# A nanobody against the loops and strands of a lipoyl domain

A glutamate projected from a loop of the target and met the nanobody's framework, the scaffold that supports its three binding loops, or CDRs. The target was a lipoyl domain-containing protein from Comamonadaceae, possibly represented by a single domain.

Target sequence: MRRELLVPKLGLTMAEGTLVEWMVKPGDAFRADQSIFVIESEKAATEIPAEADGTLLEITAELGATLAVGTVIGFWDDGAAGAGATAGAPSPPTSAQPPAPA

Starting nanobody (VHH): QVQLVESGGGLVQAGGTLKLSCAASGSIASFLGMAWYRQAPGKQRELVASITRRDYTLYADSVKGRFTISKDNAENTLYLRMNSLKPEDTAVYYCKALARVRGRLARYWGQGTQVTVSS

All structures and outcomes described here were computed, and none was tested experimentally. Residues are numbered sequentially along each chain, without an antibody numbering scheme.

That glutamate, target E62, lay against binder Y37 and L47 and formed a hydrogen bond with the tyrosine. CDR2 covered the target's E21 to K25 stretch and I59, while CDR3 reached T18, V20, E40, L63 and G64. Each round started from the best design so far.

## CDR3 and the neighbouring loops

Round 1 combined L32Q+R100G, in CDR1 and CDR3, and was predicted to weaken binding. Binder R100 had formed a salt bridge with target E40, while L32 had only grazed target V20 and L63. The variant could not be placed reliably. Losing the charge pair was a plausible cause, although neither replacement was tested alone.

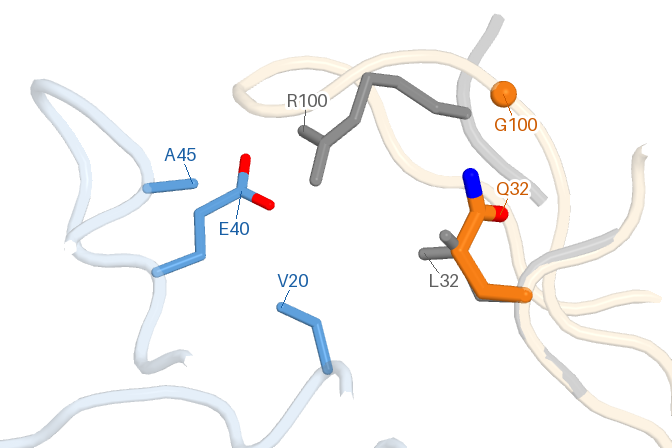
L32Q+R100G overlaid on the earlier pose, with old side chains gray, new ones orange, and target V20, E40 and A45 blue. These views use one predicted model apiece and draw its polar contacts as dashes; the text counts only contacts that most of the models share.

In round 2, the CDR2 replacement L58Y was expected to give a much weaker binder. The leucine had rested against target I59, and with tyrosine no dependable binding position emerged. A longer, rigid ring probably fitted poorly where two aliphatic side chains had met.

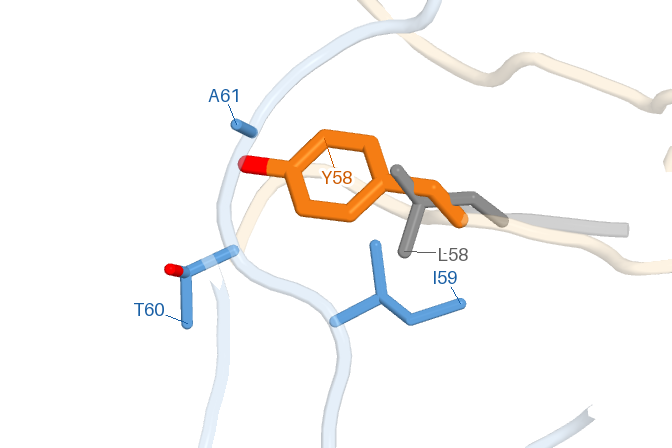
L58Y beside target I59, T60 and A61.

Round 3 altered CDR3 with L98F+A106I+R107Q and left predicted binding about the same. Binder F98 kept the contacts with target L63 and G64 and added V20, Q107 preserved the hydrogen bond to the G64 backbone, and position 106 still made no lasting contact. Binder T52 also gained target L63. The extra contacts brought no clear benefit, and the starting design was retained.

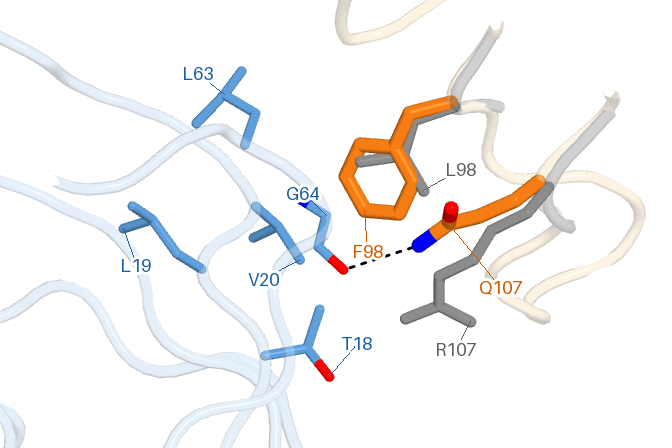
L98F+R107Q near target V20, L63 and G64, with the old binder overlaid on the new pose.

## CDR2 along the target's E21 to P26 stretch

R54Y+A106G, in round 4, was predicted to weaken binding greatly. Binder R54 had only brushed target E21, W22 and M23, and A106 had no steady partner, so the contacts did little to explain why the variant lacked a reliable pose. Removing a positive charge near an acidic surface, or loosening CDR3 with glycine, might have contributed.

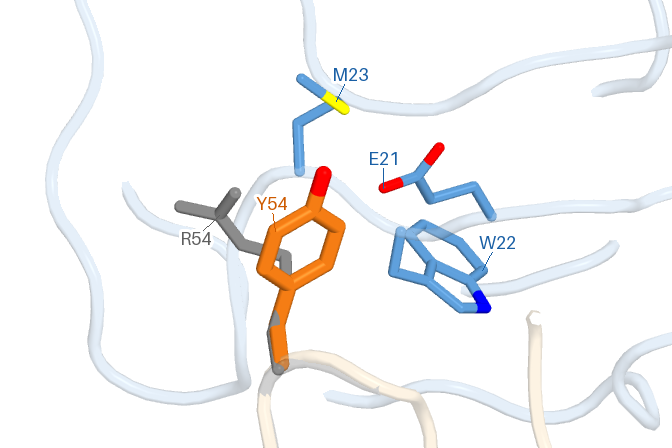
R54Y overlaid on the earlier pose, beside target E21, W22 and M23.

Round 5 introduced Y56G, which was predicted to strengthen binding. The tyrosine had lain across target W22, M23, V24 and K25, whereas glycine only skimmed K25, P26 and I59. However, binder T52 gained contacts with target W22 and L63, and binder L58 with T60, while L105 lost target T18. Removing the ring apparently let the rest of CDR2 settle closer, suggesting that a side chain with many contacts can still obstruct its neighbours. Y56G was carried forward.

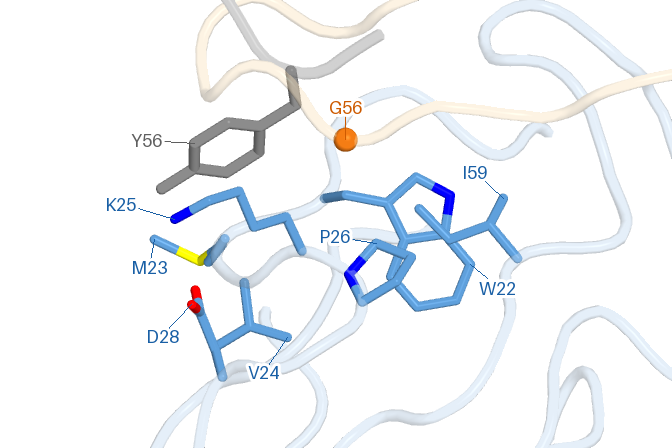
Y56G beside target W22 to P26 and I59.

## Charged and nonpolar contacts around CDR3

Round 6 paired K96R+L98N and was expected to yield a far weaker binder. In the best design so far, binder K96 formed a salt bridge with target E62, and L98 lay against L63 and G64. The variant had no convincing pose. It kept the charge but reshaped it, and put a polar amide beside a target leucine; either could have been responsible.

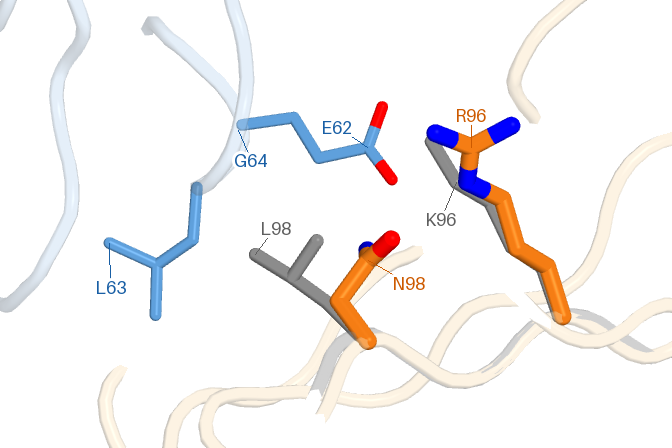
K96R+L98N overlaid on the earlier pose, beside target E62, L63 and G64.

With K96R+R100S in round 7, predicted binding again weakened sharply. The pair altered the binder's partners for target E62 and E40, and no reliable complex resulted. The recurrence of K96R hinted that arginine's broad tip could not stand in for lysine, but serine's inability to form the E40 salt bridge was an equally reasonable explanation.

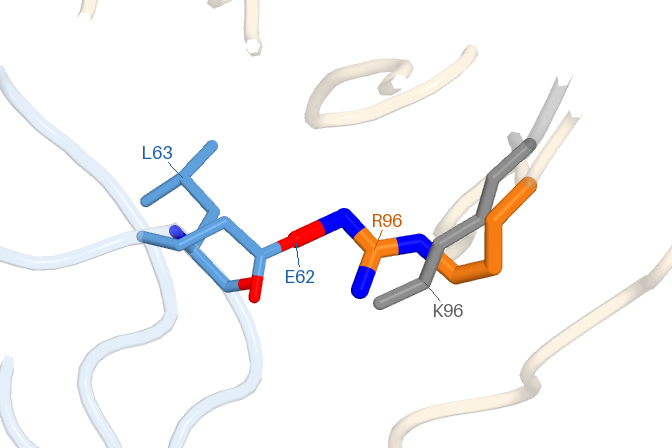
K96R beside target E62 and L63.

Round 8 tested R54Y+R107Q, and a much weaker binder was expected. Binder R54 had by now acquired a hydrogen bond to the backbone of target M23; tyrosine still touched M23 but lost that bond. Q107 lost the bond to the target's G64 backbone, although it had kept it in round 3. Giving up both backbone anchors probably accounted for the decline.

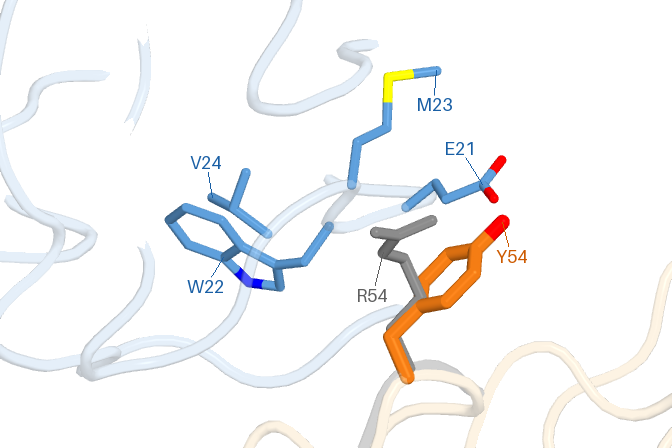
R54Y beside target E21 to V24.

A29S+G56A+L98F changed all three CDRs in round 9 and was predicted to weaken binding severely. Locally little seemed amiss: position 29 had no steady contact, A56 met target K25, and F98 stayed on target L63 and G64. Elsewhere, binder K96 and R100 lost their salt bridges and T52 lost target L63. The added bulk may have shifted the binder enough to separate those pairs.

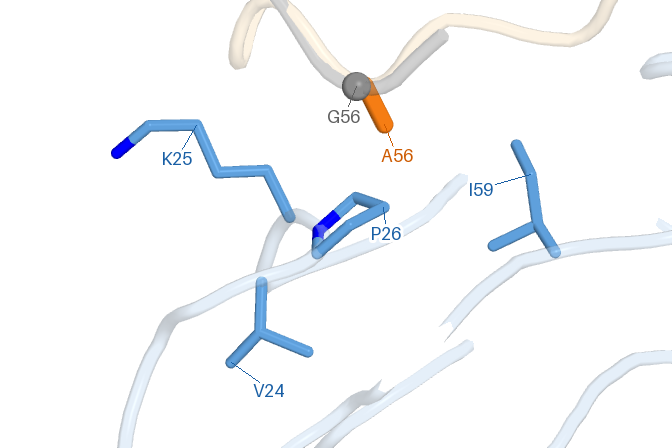
G56A beside target V24, K25, P26 and I59.

In round 10, L105F alone was expected to make a far weaker binder. This CDR3 leucine had rested on target V20, and the phenylalanine variant could not be positioned with confidence. Since both side chains are hydrophobic, size or shape was the likelier difficulty.

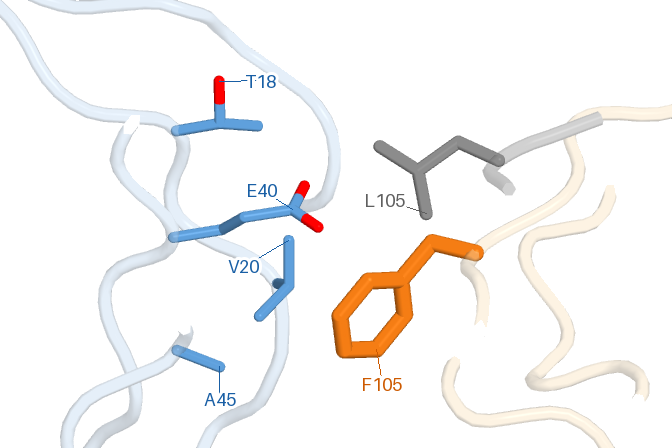
L105F beside target T18, V20, E40 and A45.

## CDR1 and the target's V20 and L63 patch

Round 11 made the replacement L32R, which was predicted to weaken binding. Arginine exchanged the leucine's glancing contacts with target V20 and L63 for a salt bridge with E21. A charged group sheds water on entering an interface, and the new pair may not have repaid that cost beside a nonpolar patch.

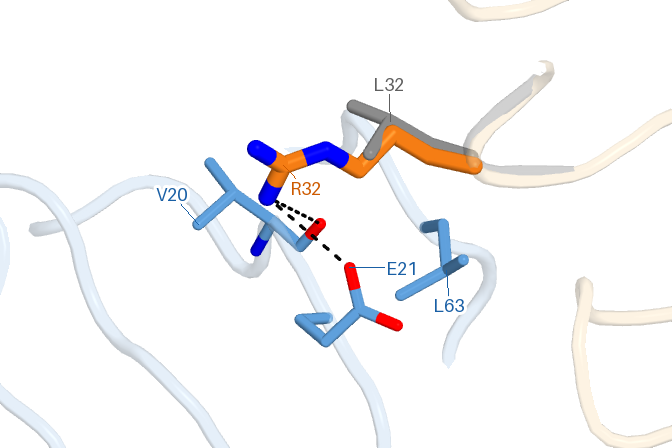
L32R beside target V20, E21 and L63.

F31I+L98F, in round 12, was expected to produce a stronger binder. Binder F98 reached target V20 as well as L63 and G64, and L105 regained target T18. Position 31 made no steady contact before or after. Broader nonpolar packing may have helped, but given the mixed history of L98F, so might an indirect effect of F31I. Both replacements were kept.

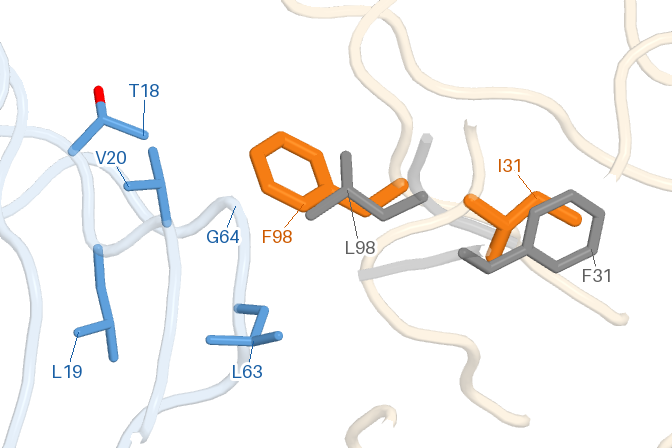
F31I+L98F, shown with target T18, V20, L63 and G64.

Round 13 applied I28T+G56A+F98L and was predicted to strengthen binding further. Binder A56 rested on target W22 and K25, the restored L98 kept L63 and G64 but gave up V20, and position 28 remained without a steady partner. Binder L58 lost target E62, and L105 lost T18 and V20.

The contacts did not readily explain the gain. Alanine's methyl group may have supplied packing without tyrosine's bulk, though round 9 suggested that any benefit depended on the accompanying residues. This variant became the best design so far.

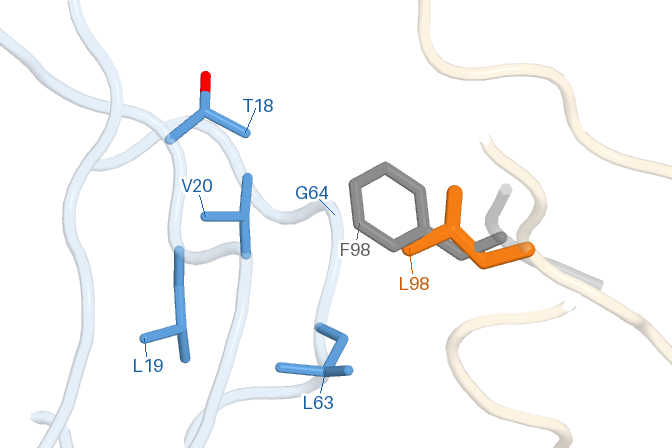
F98L beside target V20, L63 and G64.

## The target's E62 loop and its flanks

In round 14, K96F was predicted to weaken binding greatly. The salt bridge to target E62 gave way to a faint contact with L63. Binder R53 paired with target E21, L98 reached V20 and L105 reached T18, but these gains did not compensate. This single replacement suggested that E62, hemmed in by the framework, needed a positive partner.

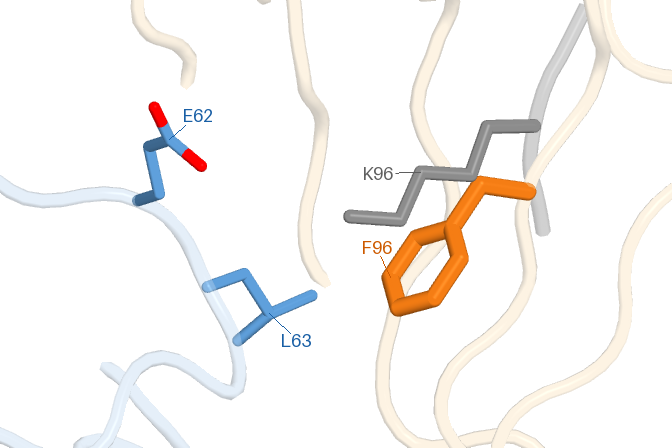
K96F beside target E62 and L63.

Round 15 brought together A35W+R54W+R107L, and the result was expected to be a much weaker binder. Binder A35 had sat at the edge of target E62, R54 against M23, and R107 on the G64 backbone. No trustworthy pose was found. Tryptophan could have crowded either site, and a leucine side chain cannot donate a hydrogen bond, but these effects could not be separated.

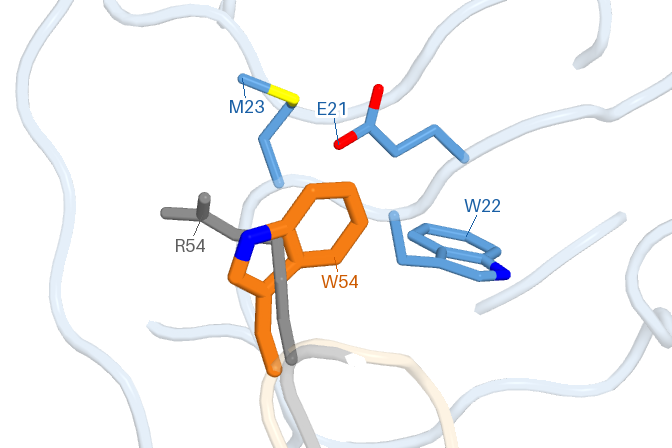
R54W overlaid on the earlier pose, beside target E21, W22 and M23.

For G33Y+R100Y in round 16, the prediction was far weaker binding. Binder G33 had lightly touched target L63, and R100 had paired with E40. The variant's placement was uncertain; a ring where glycine left little room, the lost charge, or both might have explained the result.

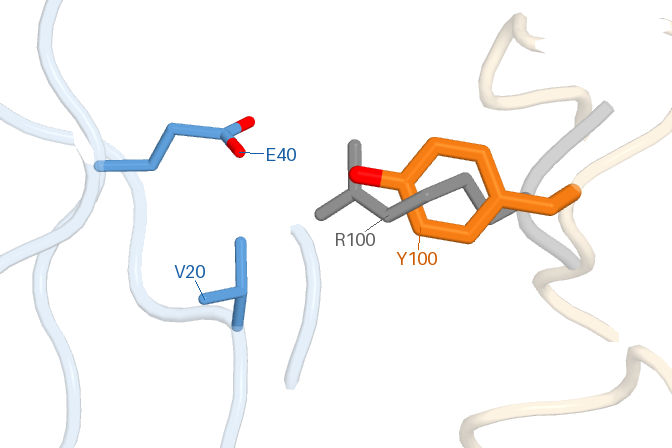
R100Y overlaid on the earlier pose, beside target V20 and E40.

Round 17 isolated L98N, which was predicted to weaken binding sharply. Leucine had covered target L63 and G64, whereas asparagine gave no reliable complex. Since the two are similar in size and phenylalanine had sometimes been accepted here, polarity was the probable fault. L98N might therefore have sufficed to explain round 6.

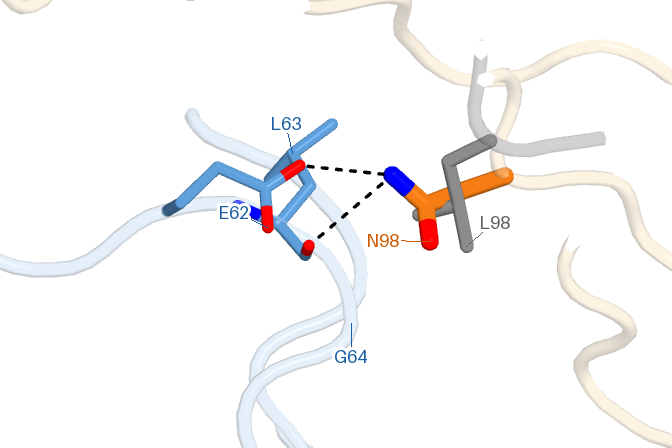
L98N beside target E62, L63 and G64.

R54Y+K96N, in round 18, was expected to give a weaker binder. Position 96 lost its salt bridge with target E62, and binder Y37 lost its packing there. Y54 lay against target E21 instead of M23, and R107 moved its backbone hydrogen bond from target G64 to L63. New contacts from binder T52 to target W22 and from R53 to E21 may have softened the loss at E62, but the variant was not kept.

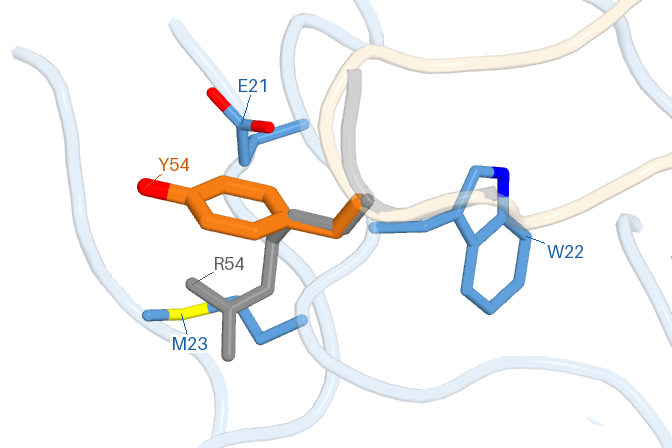
R54Y beside target E21, W22 and M23.

## The interface as a whole

The best design overall came from round 13 and was expected to be a far stronger binder than the start. It carried I28T+F31I+Y56A, with position 98 returned to leucine.

Final nanobody: QVQLVESGGGLVQAGGTLKLSCAASGSTASILGMAWYRQAPGKQRELVASITRRDATLYADSVKGRFTISKDNAENTLYLRMNSLKPEDTAVYYCKALARVRGRLARYWGQGTQVTVSS

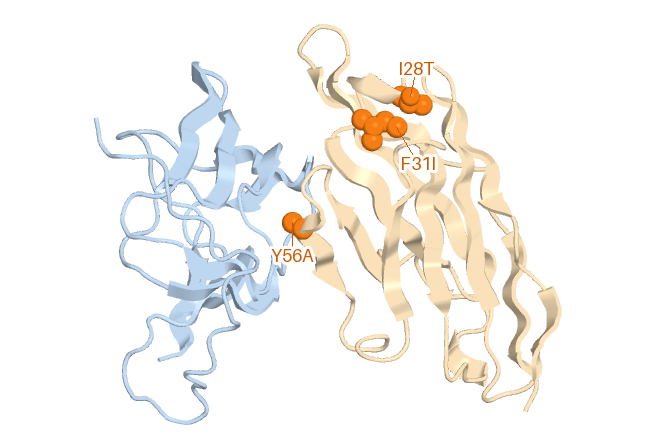
The final complex, with the target pale blue, the binder pale orange, and the side chains of I28T+F31I+Y56A as orange spheres.

The predictions favored a binder that surrounded target E62 with Y37, L47 and a lysine at 96, and offered target E40 an arginine at 100. Framework K64 also paired with target E58, close to the like-charged binder D61, though neither position was varied. Beside target L63 and G64, binder position 98 called for a hydrophobic side chain, while R107 supplied a backbone hydrogen bond. In CDR2, the preferred arrangement was a small residue at 56, leucine at 58 against target I59 to A61, and T52 against L63. Arginine remained at 54 beside target M23, although it was never replaced alone.

The predictions disfavored tyrosine at binder positions 56 and 58, phenylalanine at 96 and 105, arginine at 32 and asparagine at 98. On this target they favored preserving the charge pairs to E62 and E40 and keeping the nonpolar contacts compact over simply adding more contacts.